A tyrosine on a target helix, flanked by a methionine and a lysine, offered a binder both a ring to lean on and a hydroxyl for hydrogen bonding. The target was a hemerythrin family protein from Sporomusaceae, and the binder was a 65-residue helical miniprotein. All structures and binding effects described here were predicted, not measured.

Target sequence: MALQGWESRFALNVPAMDADHQKLVSMISSLYDSMKKGESKQVVSQLVTELNSYASTHFENEEKMLAMNNHPEISLQKEQHIQFLNKIGEFKASVDVGKLNTSVEMLTYLNNWFLNHIMKIDIKYKK

Starting binder: MKKMTKEEKKEIREKTFEKAEKFLDQVDEKIKEFEPGSEEAILLANVGNLIVAIIFYPLEVLLNQ

The predicted pose of the binder on its target:
């Protein structure tokens, strides 16, 4: 799991994508550490903003790479990227209304995204 | 009716998180025995996520006030 930070076994050996995935892992581990300290409410709004900025840039660059390489699953990738962005919008709304469980929902969603998207689907473009 | 003090809530939260983290570490050690993205690794990670949801929800919602 990515809860404790980046590990070399996560590398897909595509430097630009690995750098972006390292940013996501850093956000996951940062959220986990804040929950350990009882400080997640103080960081969750900023993390949602960082996730939105990360996702917009990363998905655009990843989709461009997949299109240039005629990757067979680019449509699946685009669909899952839309779902991720919609989920970030849900987290933003939850933070804005002060829902108490937002940090737990974010942590479980992001960890699941890392495993089911990055390590299951993105791994197919590993070099 | 007895209410927990702020210090009692903090102690319970810290002790519970510590125990949960030890269990999550054991799950993660088992995950490393399987290929990333394998069905086994994903299933074990989902077990870890359930532990996070069940244990950390009360810690974040009920004891962090």
């Amino acid at each position: 799991m990515a809860l404790q930070g980046w590990e070399s076994r996560f590398a897909l050996n595509v430097p630009a994508m690995d750098a972006d995935h390292q940013k996501l892992v850093s956000m996951i581990s940062s959220l986990y550490d804040s929950m350990k300290k009882g400080e997640s409410k103080q960081v969750v709004s900023q993390l949602v903003t960082e996730l939105n900025s990360y996702a917009s840039t990363h998905f655009e660059n990843e989709e461009k790479m997949l299109a240039m390489n005629n990757h067979p699953e680019i449509s699946l990738q685009k669909e899952q990227h839309i779902q991720f962005l919609n989920k970030i919008g849900e987290f933003k709304a939850s933070v804005d209304v002060g829902k108490l469980n937002t940090s737990v929902e974010m942590l479980t969603y992001l960890n699941n995204w890392f495993l089911n998207h990055i390590m299951k689907i993105d791994i197919k473009y590993k070099k | 009716m007895k209410k927990m003090t702020k210090e009692e809530k903090k102690e319970i939260r810290e002790k519970t998180f510590e125990k949960a983290e030890k269990f999550l570490d054991q799950v993660d050690e088992k995950i490393k025995e399987f290929e990333p993205g394998s069905e086994e690794a994903i299933l074990l990670a989902n077990v870890g996520n359930l532990i996070v949801a069940i244990i950390f929800y009360p810690l974040e919602v009920l004891l962090n006030q």

Initially, binder Phe17 and Phe56 lay against target Tyr32 and Met35. The binder's first helix ran on toward target Glu7 and Arg9, while its second contacted residues from Leu100 to Lys120 of the target.

Bearing Lys15Arg, Lys32Arg, Ala45Gly and Leu50Arg, the binder was predicted to bind more strongly. Its Arg32 kept lysine's salt bridge to target Glu7, despite lying near the positive Arg9, and Gly45 only grazed target Leu115, where alanine had packed. Positions 15 and 50 made no lasting contact. The contacts left the gain unexplained, but all four substitutions were carried forward.

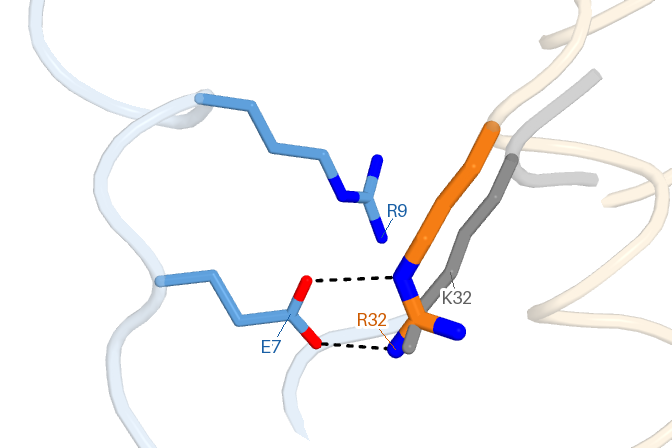
Lys32Arg beside target Glu7 and Arg9, with the old side chain gray, the new one orange and target residues blue. Throughout, dashed lines are the polar contacts of just the one model drawn; the text goes by what most predictions agree on, which may be fewer bonds.

Next came Glu21Trp, Arg32Asn and Tyr57Trp, which greatly worsened predicted binding. No reliable bound arrangement emerged. Removing the charges that paired with target Lys36 and Glu7 may have contributed, as may the bulky tryptophans.

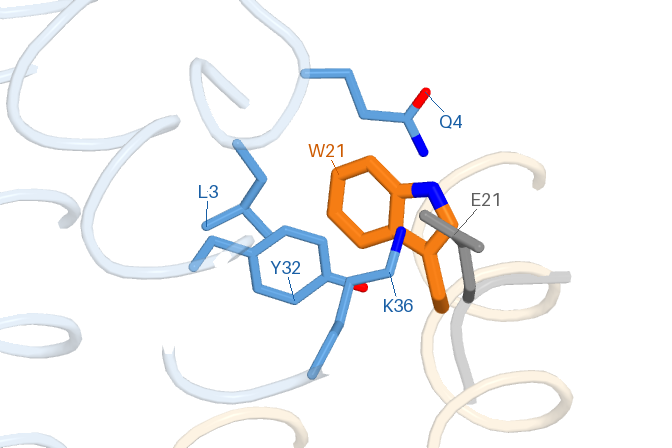
Glu21Trp, laid onto the earlier pose, near target Tyr32 and Lys36.

The outcome of Glu21Asp, Asp25Glu and Asn46Leu was a more stable modelled complex. The shorter Asp21 kept the salt bridge to target Lys36 and recovered a hydrogen bond to Tyr32 seen in the starting design. Glu25 lost the hydrogen bond to target Gln4, while Leu46 gave target Leu115 a hydrophobic partner. Position 21 or 46 could explain the gain, and all three substitutions were kept.

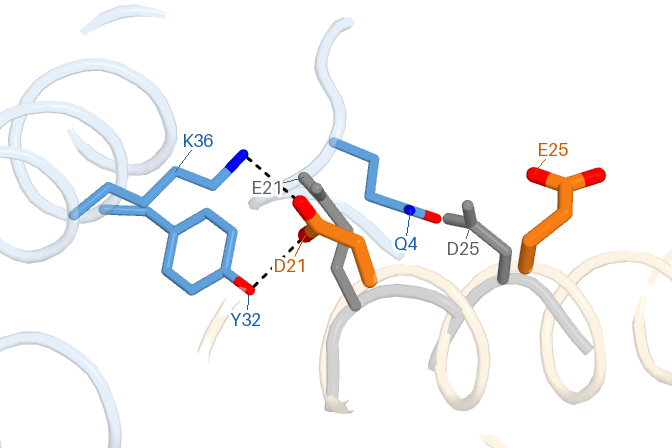
Glu21Asp and Asp25Glu with target Gln4, Tyr32 and Lys36.

The model suggested that Asp28Ala left affinity higher than before. Aspartate had bonded to the target's Met1 backbone and paired with Arg9, but sat near the negative Glu7. Alanine merely brushed the target, while the binder's Leu24 and Phe34 gained backbone hydrogen bonds to target Gln4 and Arg9, respectively. Relief of charge repulsion plausibly let this region settle, and Ala28 was retained.

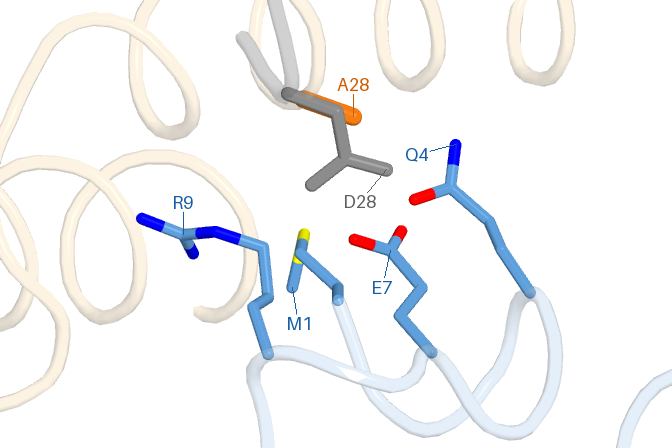
Asp28Ala among target Met1, Gln4, Glu7 and Arg9.

Binding was examined for Phe17Leu, Arg32Lys and Asn49Gln, and the prediction was a large loss relative to the best design so far. The binder could not be placed with confidence. Its Phe17 had covered target Tyr32, Met35 and Lys36, and its Asn49 had hydrogen-bonded to target Thr108, Asn111 and Asn112. Even conservative changes in shape or reach may have spoiled those fits.

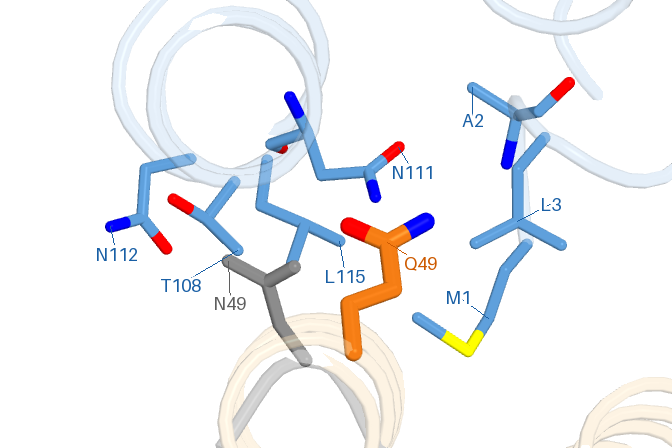
Asn49Gln, overlaid on the earlier pose, near target Thr108, Asn111 and Asn112.

With Ala28Glu, Ile42Leu and Glu60Gln, the binder was expected to bind far less strongly. Glu28 paired with target Arg9 but returned a negative charge beside Glu7, and the binder's backbone bond to target Gln4 vanished. Leu42 traded target Met119 for Lys120, while Gln60 still touched target Val104. The loss was consistent with an acid being unwelcome at position 28.

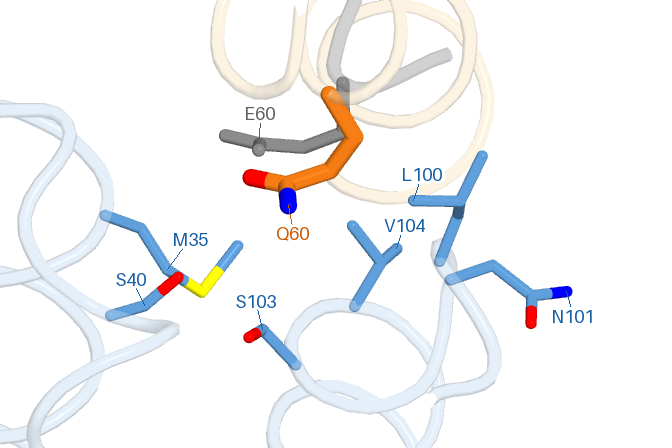
Glu60Gln near target Met35, Ser40, Ser103 and Val104.

Then came Arg13Leu, Arg32Trp and Phe34Asp, which sharply weakened computed binding. The variant had no dependable placement. The binder's Arg13 had hydrogen-bonded to the backbone of target Met35, and its Arg32 had paired with target Glu7, jobs for which hydrophobic replacements were probably ill suited.

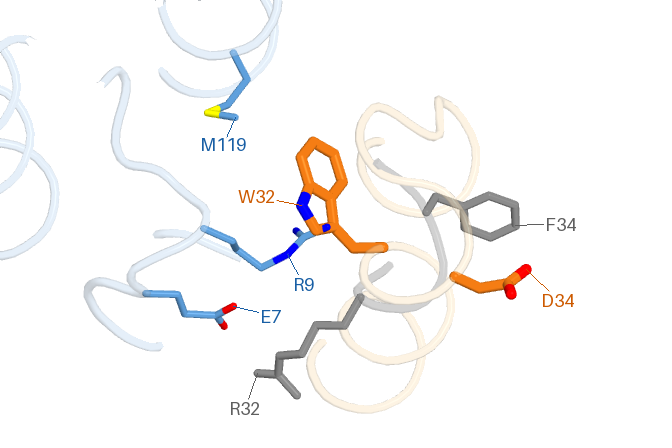
Arg32Trp and Phe34Asp, set on the earlier pose, with target Glu7, Arg9 and Met119.

The outcome of Glu35Gln, Pro36Glu, Gly37Met and Gly45Asp was a complex of about the same predicted stability. Met37 reached target Arg9, Phe10 and Met119, and Asp45 met target Met1 and Leu115. However, position 36 left target Arg9, and binder Arg32 lost its salt bridge. Gains and losses perhaps cancelled, and the variant was not adopted.

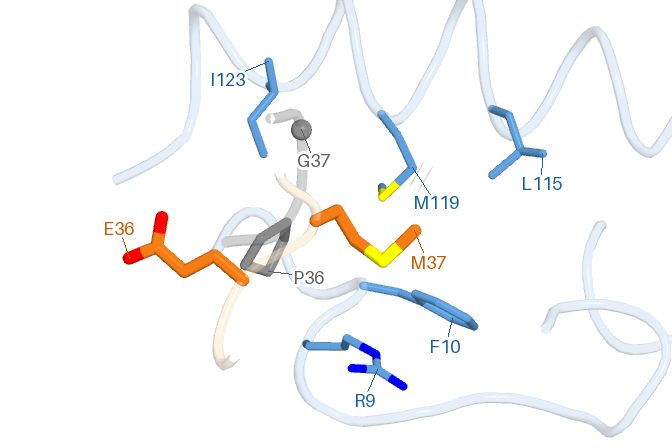
Gly37Met and Pro36Glu near target Arg9, Phe10 and Met119.

The model put affinity far lower after Phe17Asp, Ala20Thr, Ile42Ala and Phe56Leu. No convincing complex formed. The variant removed both rings from target Tyr32 and shortened the side chain covering target Leu115 and Met119, probably weakening separate hydrophobic patches at once.

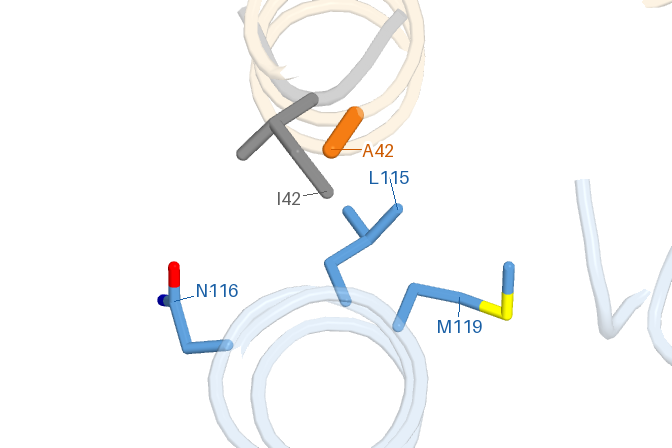
Ile42Ala, laid onto the earlier pose, beside target Leu115, Asn116 and Met119.

For Phe17Tyr, Asp21Gln and Glu25Lys, computed binding fell far below that of the best design so far. The binding geometry was uncertain. Neutral Gln21 could not form a salt bridge with target Lys36, and the added hydroxyl of binder Tyr17 may have fitted poorly, but neither change was tested alone.

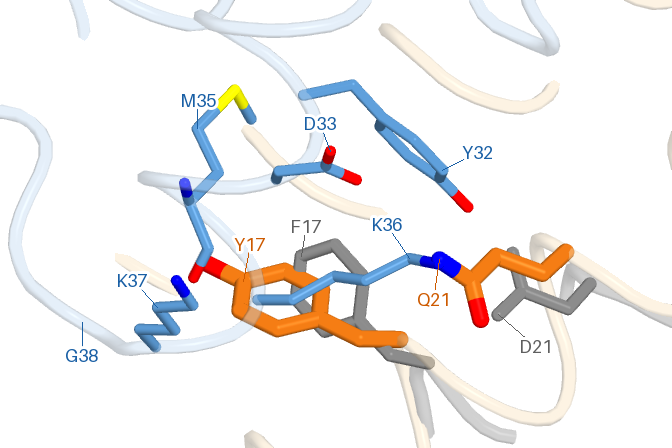
Phe17Tyr and Asp21Gln, overlaid on the earlier pose, with target Tyr32, Met35 and Lys36.

Bearing Glu25Ser, the binder had essentially unchanged predicted affinity. Serine, like glutamate, only skimmed target Gln4, suggesting that this position contributed little. Glu25 stayed.

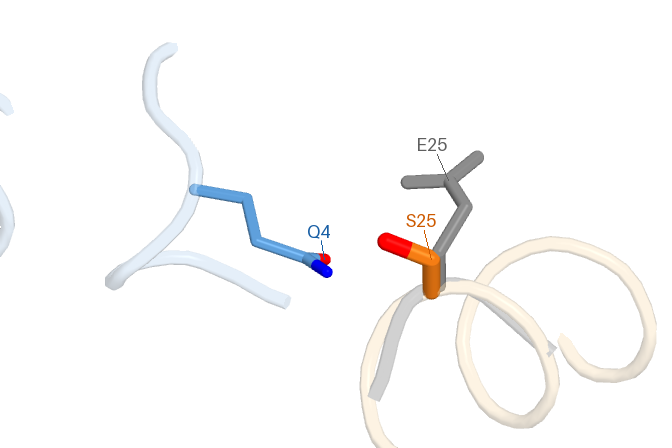
Glu25Ser beside target Gln4.

Another variant combined Arg32Lys, Gly45Ala and Gly48Ala, which made modelled binding much worse. Binder Lys32 scarcely reached target Glu7, neither alanine held a contact, and the backbone bonds to target Gln4 and Arg9 disappeared. Lysine had formed the salt bridge in the starting design, and position 45 had accommodated aspartate, so the new methyl at position 48 was a plausible but unproven cause.

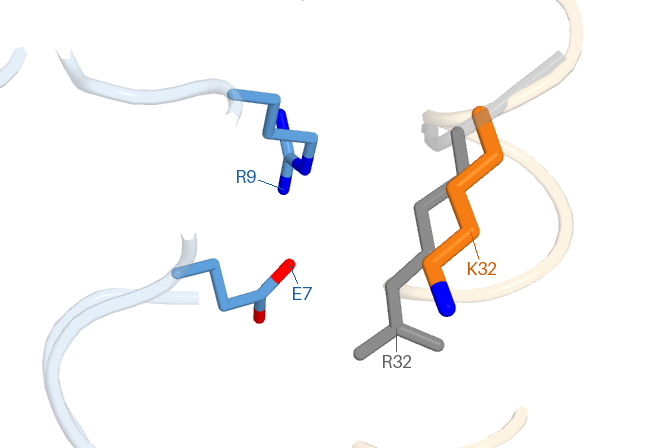
Arg32Lys with target Glu7 and Arg9.

The predicted outcome of Ile31Leu, Asn49Asp and Tyr57Phe was a severely destabilized complex. No trustworthy pose was found. Unlike asparagine, charged aspartate cannot donate a side-chain hydrogen bond, which may have undone the network around target Thr108, Asn111 and Asn112.

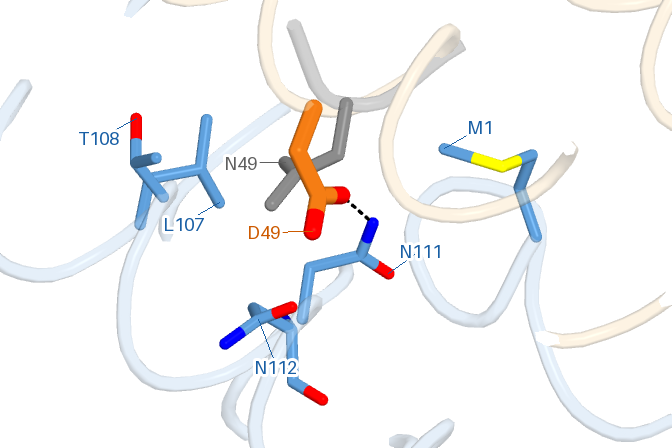
Asn49Asp near target Thr108, Asn111 and Asn112.

The model suggested that Phe17Tyr, Ile42Ser and Phe56Met left affinity much lower. The binder adopted a different pose, in which none of the new residues consistently touched the target. Their predecessors had probably helped fix its orientation against target Tyr32, Val104 and Leu115.

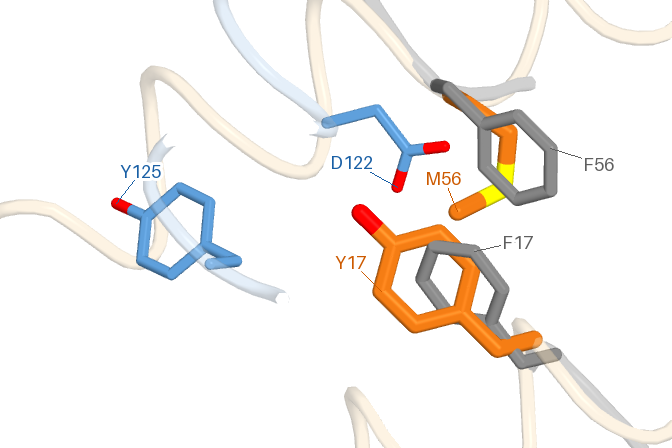
Phe17Tyr and Phe56Met, with the old binder laid onto the new pose, near target Asp122 and Tyr125.

When binding was computed for Phe17Leu, Asp21Glu and Gly45Ala, the result was a heavy loss. The binder found no well-defined position. Its Glu21 and Ala45 had both been compatible with the starting pose, so suspicion fell on removing the ring beside target Tyr32, though the reversions may also have mattered.

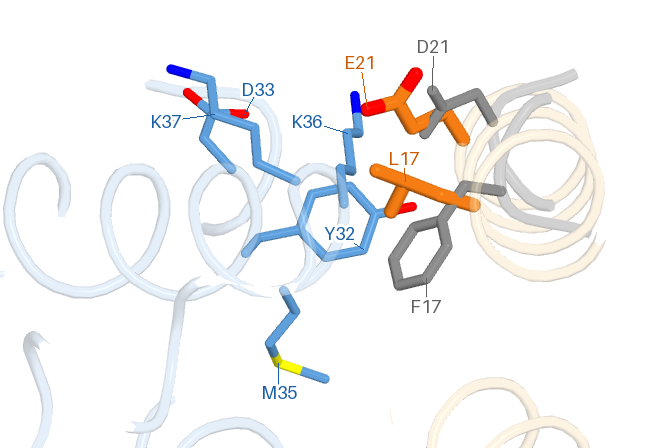
Phe17Leu and Asp21Glu, set on the earlier pose, with target Tyr32, Met35 and Lys36.

Carrying Arg13Met, Ala28Ser, Tyr57Ile and Val61Ala, the binder was predicted to bind less strongly. Met13 lost the hydrogen bond to target Met35, while binder Phe17 and Ile42 slipped off target Tyr32 and Leu115, respectively. New hydrogen bonds from Ser28 to target Met1 and Gln4 apparently did not compensate.

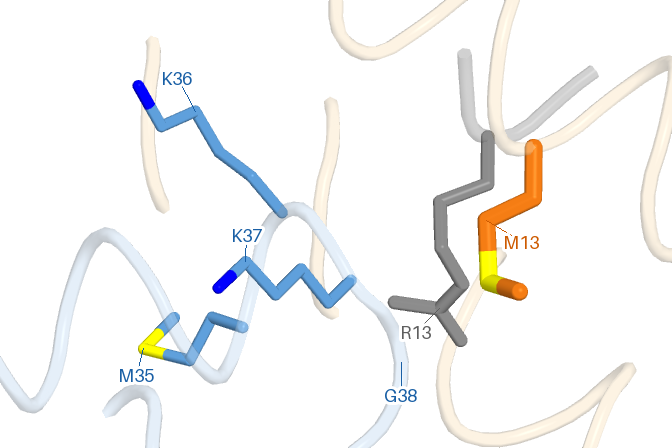
Arg13Met near target Met35, Lys36 and Gly38.

Next were Lys2Arg, Glu35Pro and Asn64His, which improved predicted binding. His64 rested on target Leu100, whereas asparagine had only grazed target Lys41. Arg2 made no stable contact, and Pro35 hardly touched target Arg9. Binder Tyr57 also gained packing against target Val104 and a hydrogen bond to Glu105, so this end of the second helix may have seated better. All three substitutions were kept.

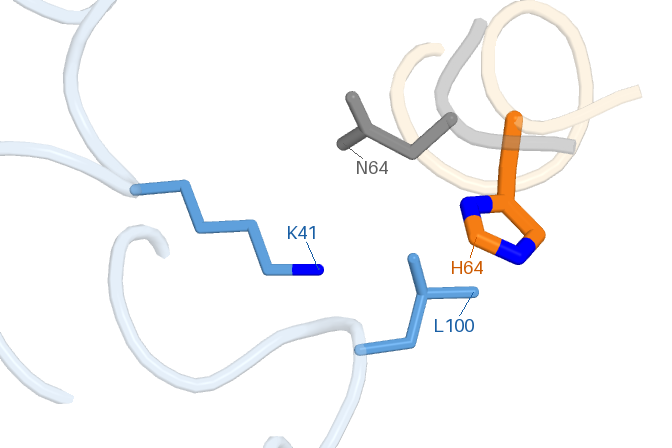
Asn64His with target Lys41 and Leu100.

That variant was the best overall, with predicted binding far better than at the start. It carried Lys2Arg, Lys15Arg, Glu21Asp, Asp25Glu, Asp28Ala, Lys32Arg, Glu35Pro, Ala45Gly, Asn46Leu, Leu50Arg and Asn64His.

Final binder: MRKMTKEEKKEIRERTFEKADKFLEQVAEKIREFPPGSEEAILLGLVGNRIVAIIFYPLEVLLHQ

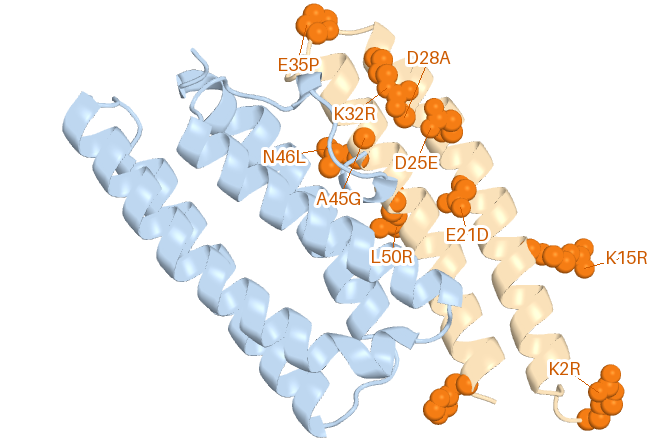
The final complex, with the target pale blue, the binder pale orange and side chains that differ from the start as orange spheres.

The predictions favored a binder with phenylalanines at 17 and 56 against target Tyr32, bordered by Asp21 pairing with target Lys36 and Arg13 bonding to the target backbone. Along the binder's second helix, they favored hydrophobic Ile42 and Leu46 over target Leu115, the short amide of Asn49 beside target Asn111, and the rings of Tyr57 and His64 near target Val104 and Leu100. Near target Glu7, they preferred arginine at binder position 32 and a small, neutral alanine at 28, the only gain traced to a single substitution. The other preferences were inferred from grouped changes. On that evidence, the things to avoid were an acid at 28, replacement of Phe17 or Asn49, loss of the salt bridges from 21 and 32, and possibly added bulk at 48.